The starting design is an antibody Fv set against a DNA alkylation repair enzyme from Lactobacillaceae, possibly a single domain of it. None of these binders has been made or assayed, so every structure and outcome is computed.

Target sequence: MRATDKWVRRVGIMLQLGWKERTDSQYLQTAILANQGDEDFFIQKAIGWALRDYSKVNPEWVRTFVANHALSALAQREGCKYL

Starting design: VH: EVQLVQSGAEVKKPGASVKVSCKASGYTSTGFYMYWVRQAPGQGLEWIGEIDSDNGKTNFNEKFKSRATLTVDTSTSTAYLELSSLRSEDTAVYYCARGDYFDYWGQGTLVTVSS VL: DIQMTQSPSSLSASVGDRVTITCKASQNVLTPLAWFQQKPGKAPKGLIRSISTLMSGVPSRFSGSGSGTDFTLTISSLQPEDFATYYCQQVLQAPLTFGQGTKVEIK

The two are predicted to dock like this:
Amino acid sequence: MRATDKWVRRVGIMLQLGWKERTDSQYLQTAILANQGDEDFFIQKAIGWALRDYSKVNPEWVRTFVANHALSALAQREGCKYL
Amino acid sequence: EVQLVQSGAEVKKPGASVKVSCKASGYTSTGFYMYWVRQAPGQGLEWIGEIDSDNGKTNFNEKFKSRATLTVDTSTSTAYLELSSLRSEDTAVYYCARGDYFDYWGQGTLVTVSS
Amino acid sequence: DIQMTQSPSSLSASVGDRVTITCKASQNVLTPLAWFQQKPGKAPKGLIRSISTLMSGVPSRFSGSGSGTDFTLTISSLQPEDFATYYCQQVLQAPLTFGQGTKVEIK
């Protein structure tokens, strides 16, 4: 999750899209936190998408995660769409 | 330095349409939301809607969704707000804005709707 | 939709006064909460992002605080250039609503 190429980092953030209950939440947390300070629009949208997708099966994890971390406004907005 | 430059003032009759442009200049990223806000004389700020420059997806304040169209031309770095079926209460200054916290604002475009 | 309610709607103050403006959201807005200053004939100018973070070039007499649904903008010692209208805005959920504004006038 620390690759310099933003496209590689974006793939890493979105790697588990659609995994539902099989999602590794520790991997998800690590991927997001490694990129939370990146001001790139597409990185922040990827963070939001990953959170939104996981919130469909584990909404309380996502609520707690968003409440406890300094996410961008864009990531919060996109990630919390269904909460 | 991102700068947003809007088209000039417009005078329209009721029932007409208006199209306001907003051109980004200086260094800009390739992906962004463009926001549109209006302010009627002596009134507060009212969010109209937004467009995602990457995929063209829009969200609107319900008040405007039947009459407003948002577009972005990435080749010219220009966003557009078109508002149709104008009425006198649409008289306002129209702003474009960018940034997660509306960091950059256009100078505003006065649209006057009168008989 | 999230409603943002400011109080007071207007106030009169003297240079040097401490001014406090409040903003109440109809539901939790997390941290995407901003404050703007607007002078007549000008576009709004950002003051505070993420509840309490000063935007670039904003004097330290401005501060923001609050959490959840209740937020405050404070001007510790009002200056002549601070007579303006102030708006809060939530940027968590579309529509990205503004408060109705607070006009700060010279007494």

Numbering runs sequentially along each chain, not by an antibody convention. In the heavy chain, Tyr33 lies against target Phe41 and Leu74 and hydrogen-bonds to Glu78. Heavy Glu50 and Asp52 form salt bridges with target Arg77 and Lys45, while heavy Asp54 meets target Phe42 and heavy Tyr101 meets target Ala73. Light Thr31, Pro32 and Leu92 gather around target Gln76. This design is the first incumbent, the best so far, on which each mutant is built until another displaces it.

Engagement of the target by the light Leu30Val mutant is predicted to wane. In CDR-L1, Leu30 grazes target Val66, Gln76 and Cys80, and the shorter valine no longer reaches Cys80. Heavy Asp100 gains contacts with target Ser72 and Ala73, but these apparently do not make up for the lost reach.

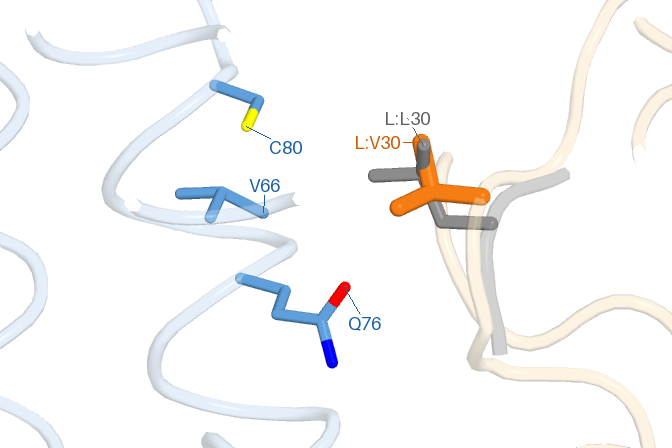
Light Leu30Val beside target Val66, Gln76 and Cys80, with the old side chain gray, the new one orange and target residues blue. Throughout, dashed lines are the polar contacts of just the one model drawn; the description keeps to bonds found in a majority of the models.

Engineered into the incumbent, light Gln93Arg/Leu96Phe leaves predicted binding about the same. Both CDR-L3 residues originally just brush target Arg77. Arg93 now hydrogen-bonds to the backbone of target Cys80, Lys81 and Leu83, and Phe96 settles against Arg77. Added contacts need not bring a net gain, and the pair is not kept.

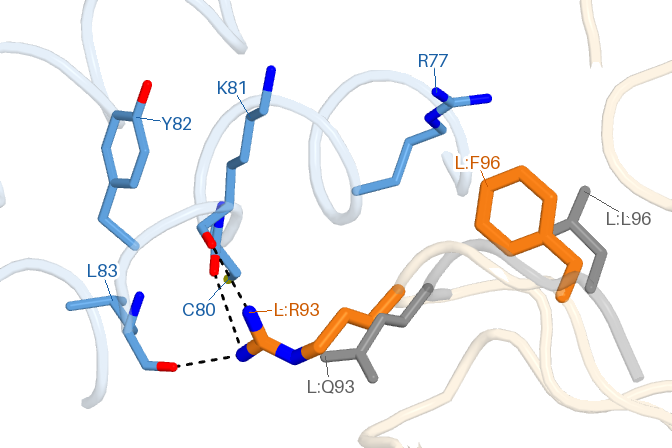
Light Gln93Arg/Leu96Phe with target Arg77 and the stretch from Cys80 to Leu83.

Under light Pro32Ala/Gln93Arg, predicted binding is better, and this mutant becomes the incumbent. Arg93 again reaches the backbone of target Cys80 and Leu83, where carbonyls suit its hydrogen-bond donors. Ala32 gives up proline's contact with target Ala73 and only skims Gln76, while heavy Asp100 engages Ser72 and Ala73. Removing the proline may let the loops settle differently, but neither mutation is tried alone.

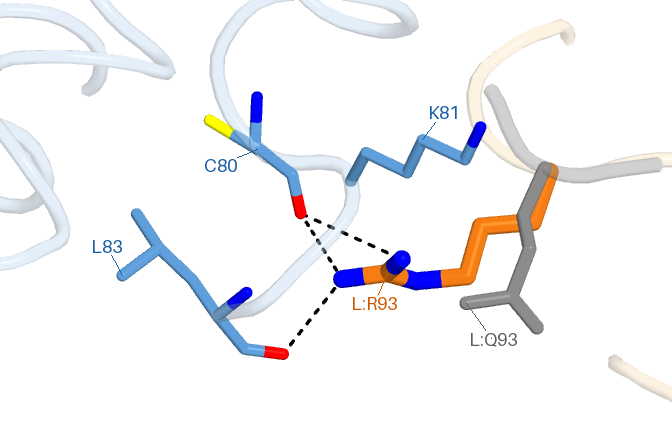
Light Gln93Arg with target Cys80, Lys81 and Leu83.

The complex formed with heavy Gly31Ser/Tyr33Asp is predicted to be far looser than the incumbent's, and no reliable pose emerges. In CDR-H1, Gly31 sits at the edge of target Phe41 and Phe42, and Tyr33 covers Phe41 and Leu74. Trading that ring for a small charged group on a greasy patch is a plausible cause, though the serine may contribute.

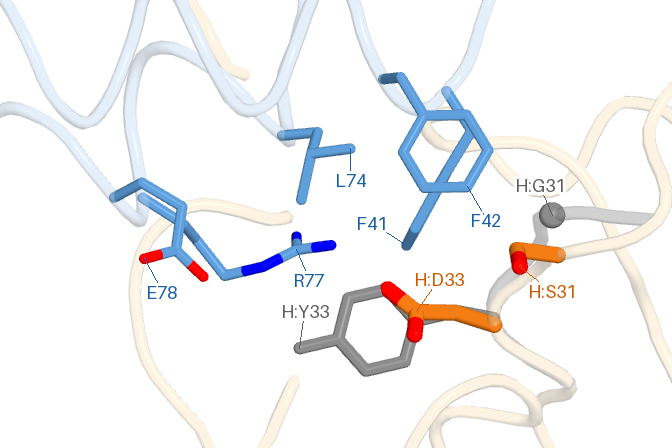
Heavy Gly31Ser/Tyr33Asp near target Phe41, Phe42, Leu74, Arg77 and Glu78.

Predicted engagement by the light Leu96Lys mutant falls sharply, and the binder cannot be placed with confidence. In the incumbent, Leu96 rests against target Arg77. Lysine would bring a positive charge next to that arginine, and repulsion is a likely explanation.

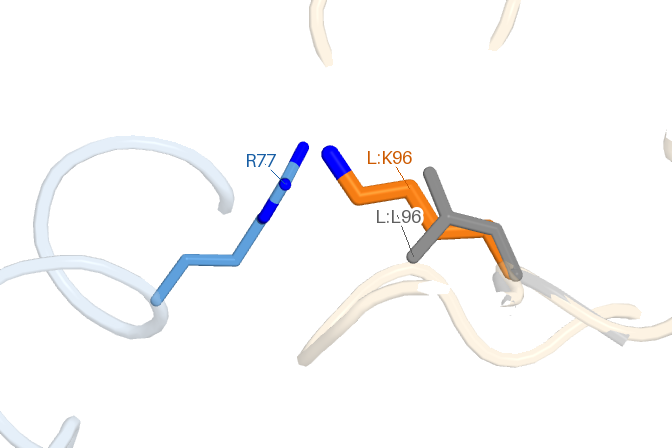
Light Leu96Lys laid onto the earlier design's pose, next to target Arg77.

Introduced into the incumbent, heavy Gly31Leu/Tyr33Phe greatly loosens modelled binding. Leu31 finds no stable partner, and Phe33 keeps target Phe41 but loses Leu74. A new contact from heavy Phe32 to Phe41 does not rescue the pair. Keeping an aromatic ring is not enough here, whether because the tyrosine hydroxyl matters or because position 31 needs glycine.

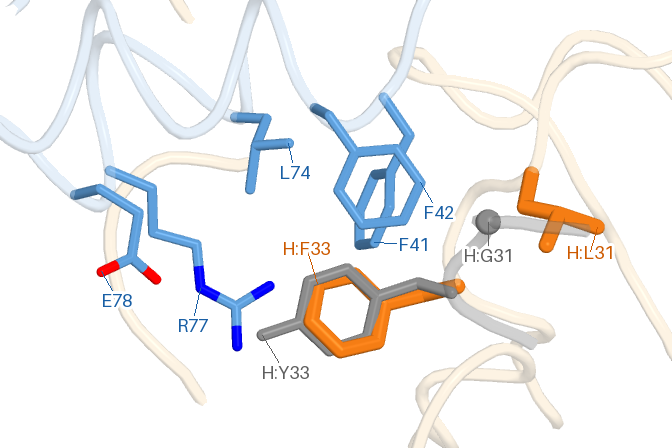
Heavy Gly31Leu/Tyr33Phe near target Phe41, Phe42, Leu74, Arg77 and Glu78.

Under heavy Phe32Met/Asp54Asn, binding is expected to be worse. Met32 only grazes target Phe41, as phenylalanine did, and Asn54 in CDR-H2 still lies against target Phe42. The pair removes a ring and a negative charge, but the unchanged contacts do not explain the decline.

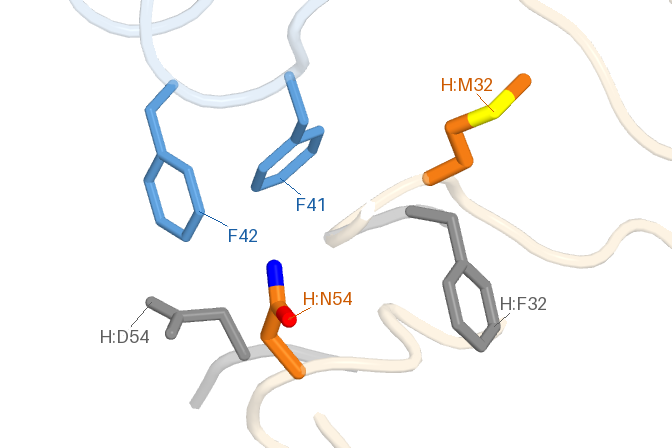
Heavy Phe32Met/Asp54Asn with target Phe41 and Phe42.

With heavy Tyr35Trp, the predicted complex is much looser than the incumbent's. Tyr35 lightly touches target Arg77, whereas tryptophan holds no consistent contact. Heavy Tyr101 also leaves target Ala73 for Glu39, which suggests that the larger ring disturbs how CDR-H3 sits.

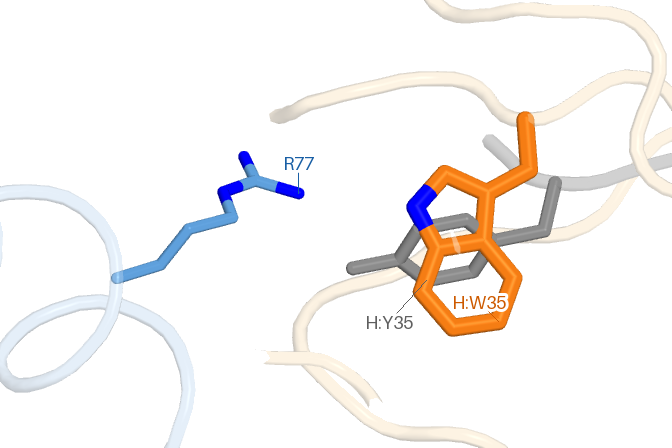
Heavy Tyr35Trp near target Arg77.

Engagement by the heavy Asp100Leu mutant weakens in the prediction. In CDR-H3, Asp100 nestles against target Ser72 and Ala73 and hydrogen-bonds to the backbone of Ala73 and Leu74. A carboxylate is well suited to the exposed amides at the start of a helix. Leucine cannot accept those bonds and merely leans on Leu74, and new contacts by nearby binder residues apparently fall short of compensating.

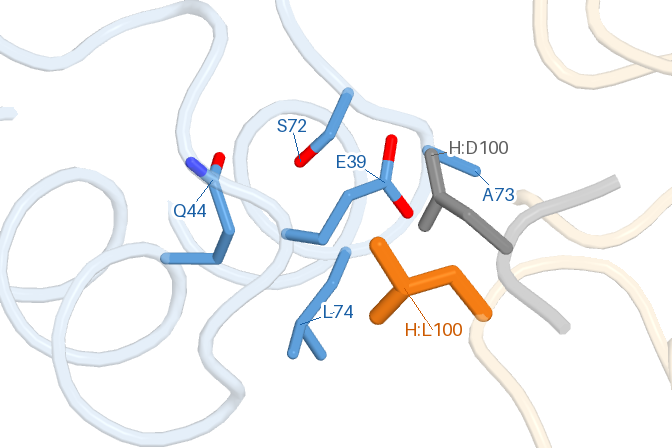
Heavy Asp100Leu with target Glu39, Gln44, Ser72, Ala73 and Leu74.

Built into the incumbent, light Thr31Asn roughly preserves predicted binding. Thr31 hydrogen-bonds to target Gln76 through both backbone and side chain. Asparagine keeps the backbone bond but turns its side chain to the backbone of target Val66, Ala67 and His69. This looks like an even exchange of polar partners, and the incumbent stays.

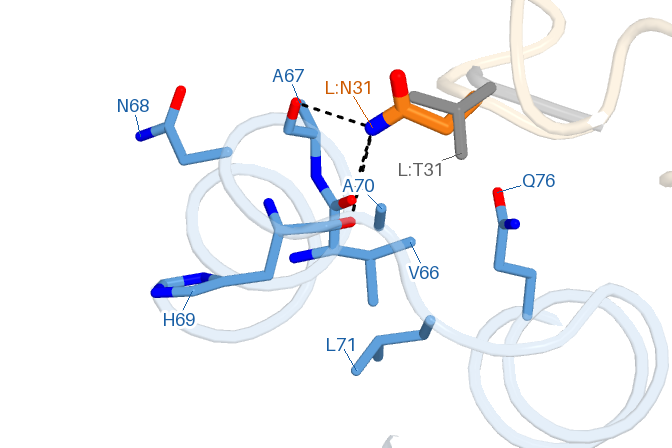
Light Thr31Asn with target Val66 through Leu71 and Gln76.

Under heavy Asp54Tyr, computed binding is essentially unaffected. Tyrosine lies against target Phe42 just as aspartate did, while light Leu96 loses its close contact with target Arg77. Position 54 seems to need neither its charge nor its small size, but the ring brings no advantage and is not kept.

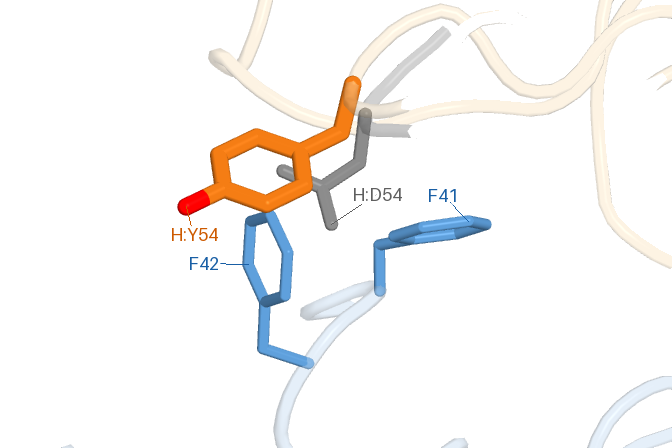
Heavy Asp54Tyr with target Phe41 and Phe42.

The complex formed with heavy Phe32Tyr/light Thr31His is predicted to be tighter, and both mutations enter the incumbent. Heavy Tyr32 remains marginal to target Phe41. Light His31 keeps the backbone bond to target Gln76, hydrogen-bonds to the backbone of Ala67, and lays its ring against His69 and Ala70. Light Ala32 gains a backbone bond to Gln76, as it also did beside Asn31. The visible gains surround histidine, which offers both a polar group and a flat face, but the tyrosine's share cannot be separated.

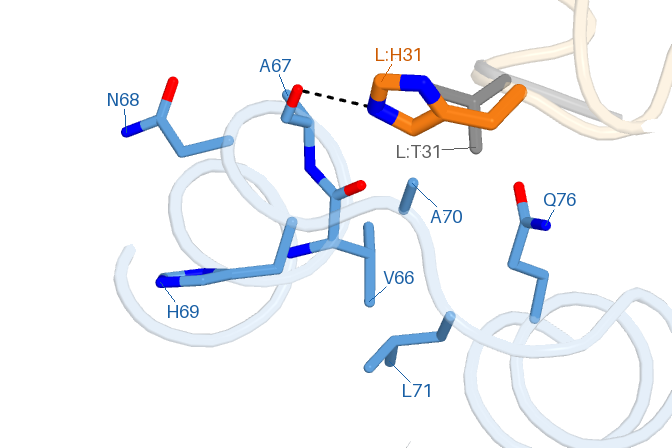
Light Thr31His with target Val66 through Leu71 and Gln76.

Modelled engagement by the heavy Tyr101Ile mutant declines. Tyr101 rests on target Ala73 and hydrogen-bonds to Gln76, whereas isoleucine scarcely reaches Ala73 and has no hydroxyl to offer. The light chain also loses the bonds from His31 to target Ala67 and from Ala32 to Gln76, so the tyrosine may help organize the neighbouring CDR-L1 contacts.

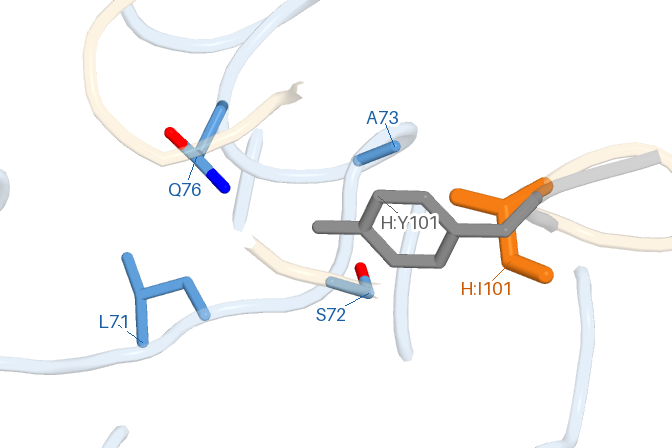
Heavy Tyr101Ile with target Leu71, Ser72, Ala73 and Gln76.

Placed in the incumbent, heavy Tyr32Phe/Asp100Tyr severely loosens predicted binding and leaves the pose unresolved. Position 32, at the fringe of target Phe41, simply returns to a residue that earlier incumbents carried. Suspicion therefore falls mainly on Tyr100, which puts a bulky ring where the carboxylate met the backbone of target Ala73 and Leu74.

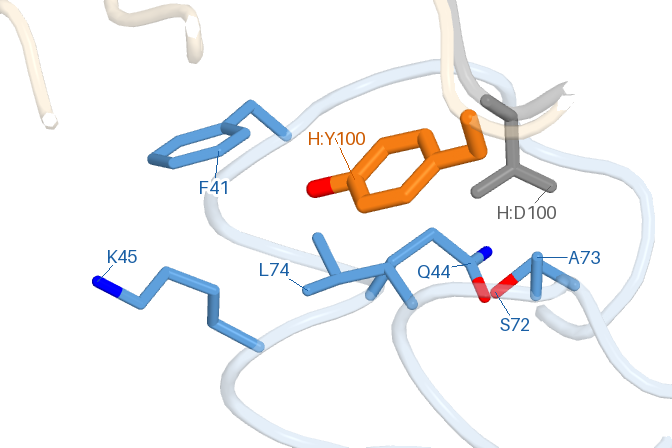
Heavy Asp100Tyr laid onto the earlier design's pose, with target Phe41, Gln44, Lys45, Ser72, Ala73 and Leu74.

Under heavy Asp52His/light Leu96Ile, predicted binding is worse. Heavy Asp52 lies against target Phe41 and pairs with Lys45, while histidine keeps only a glancing contact with the lysine. Light Ile96 skims target Arg77, as leucine does in this incumbent. The lost salt bridge is the likelier cause, although the isoleucine is not tested separately.

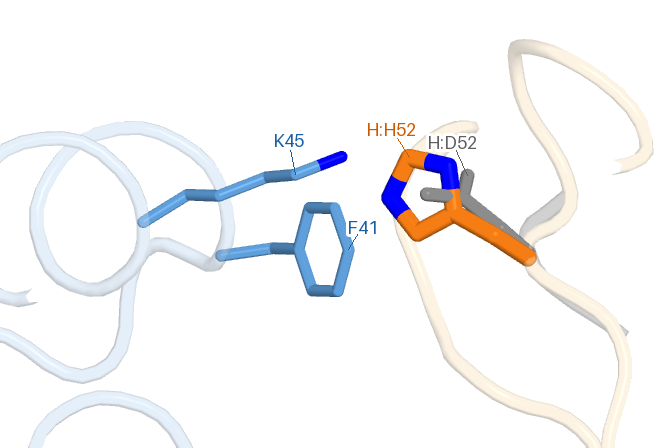
Heavy Asp52His with target Phe41 and Lys45.

The complex with heavy Asp100Ser/light Leu92Ser is expected to be far looser, and no dependable pose is found. Serine is shorter than heavy Asp100 and lacks its charge, so it probably serves the backbone of target Ala73 and Leu74 poorly. The other serine removes the bulk that light Leu92 sets against target Gln76. Either loss, or both, could be responsible.

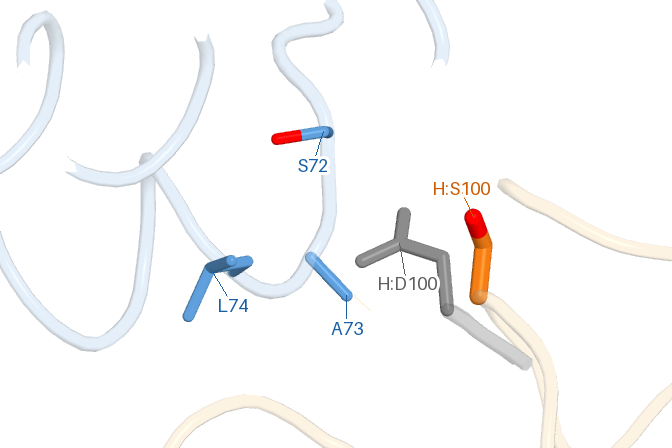
Heavy Asp100Ser laid onto the earlier design's pose, with target Ser72, Ala73 and Leu74.

Engagement by the heavy Asn55Ala mutant is predicted to diminish. Asn55 only brushes target Lys45, and alanine makes no lasting contact. So faint an interaction hardly explains the result, and the asparagine may instead help shape the CDR-H2 turn.

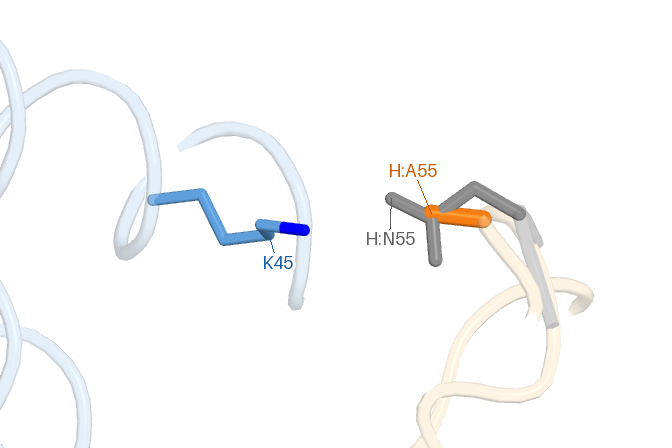
Heavy Asn55Ala near target Lys45.

Engineered into the incumbent, light Leu30Phe tightens predicted binding and is carried forward. Leucine's only firm contact here is target Val66, whereas the ring spreads across Arg63, Val66, Ala67 and Cys80. Light Leu92 also gains Cys80, and light Arg93 bonds to the backbone of target Lys81. Together with the decline under valine, this suggests a surface that rewards a larger hydrophobic side chain.

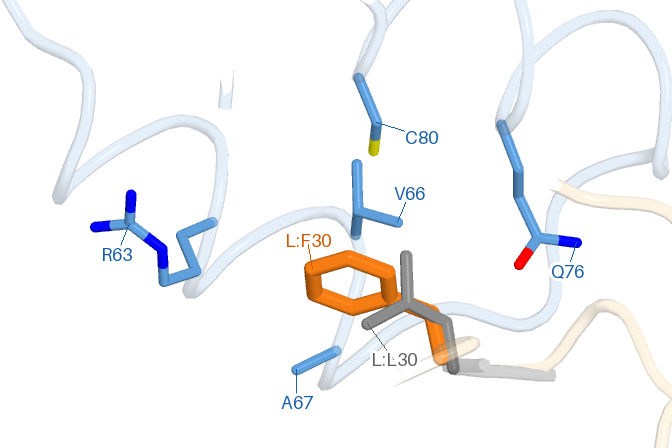
Light Leu30Phe with target Arg63, Val66, Ala67, Gln76 and Cys80.

This mutant is the best design overall, with a confidently modelled interface and far better predicted binding than the start. It carries heavy Phe32Tyr and light Leu30Phe/Thr31His/Pro32Ala/Gln93Arg.

Final design: VH: EVQLVQSGAEVKKPGASVKVSCKASGYTSTGYYMYWVRQAPGQGLEWIGEIDSDNGKTNFNEKFKSRATLTVDTSTSTAYLELSSLRSEDTAVYYCARGDYFDYWGQGTLVTVSS VL: DIQMTQSPSSLSASVGDRVTITCKASQNVFHALAWFQQKPGKAPKGLIRSISTLMSGVPSRFSGSGSGTDFTLTISSLQPEDFATYYCQQVLRAPLTFGQGTKVEIK

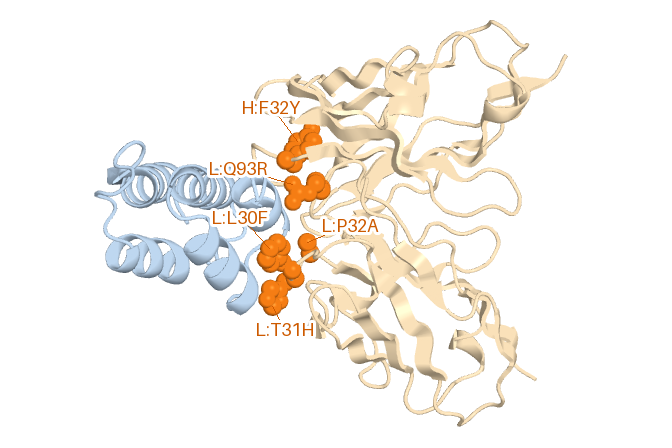
The whole final complex, with the target pale blue, the binder pale orange and side chains that differ from the start as orange spheres.

On the heavy chain, the predictions favor keeping the original contact residues. Tyr33 covers target Phe41 and Leu74, Asp100 meets the backbone of Ala73 and Leu74, and Tyr101 links Ala73 to Gln76. Acidic side chains at heavy 50 and 52 answer target Arg77 and Lys45, though Glu50 is never varied. Heavy 54 is more permissive, accepting either aspartate or tyrosine.

On the light chain, they favor a large aromatic at 30 for the patch around target Val66 and Cys80, with Leu92 alongside. They also favor, as parts of paired mutations, histidine at 31 against target Ala67 and Ala70, a small residue at 32 beside Gln76, and arginine at 93 reaching the target's C-terminal backbone. They disfavor a positive charge at light 96, a smaller side chain at light 30, tryptophan at heavy 35, alanine at heavy 55, replacing heavy Gly31 and Tyr33 together, and giving up heavy Asp100 or Tyr101.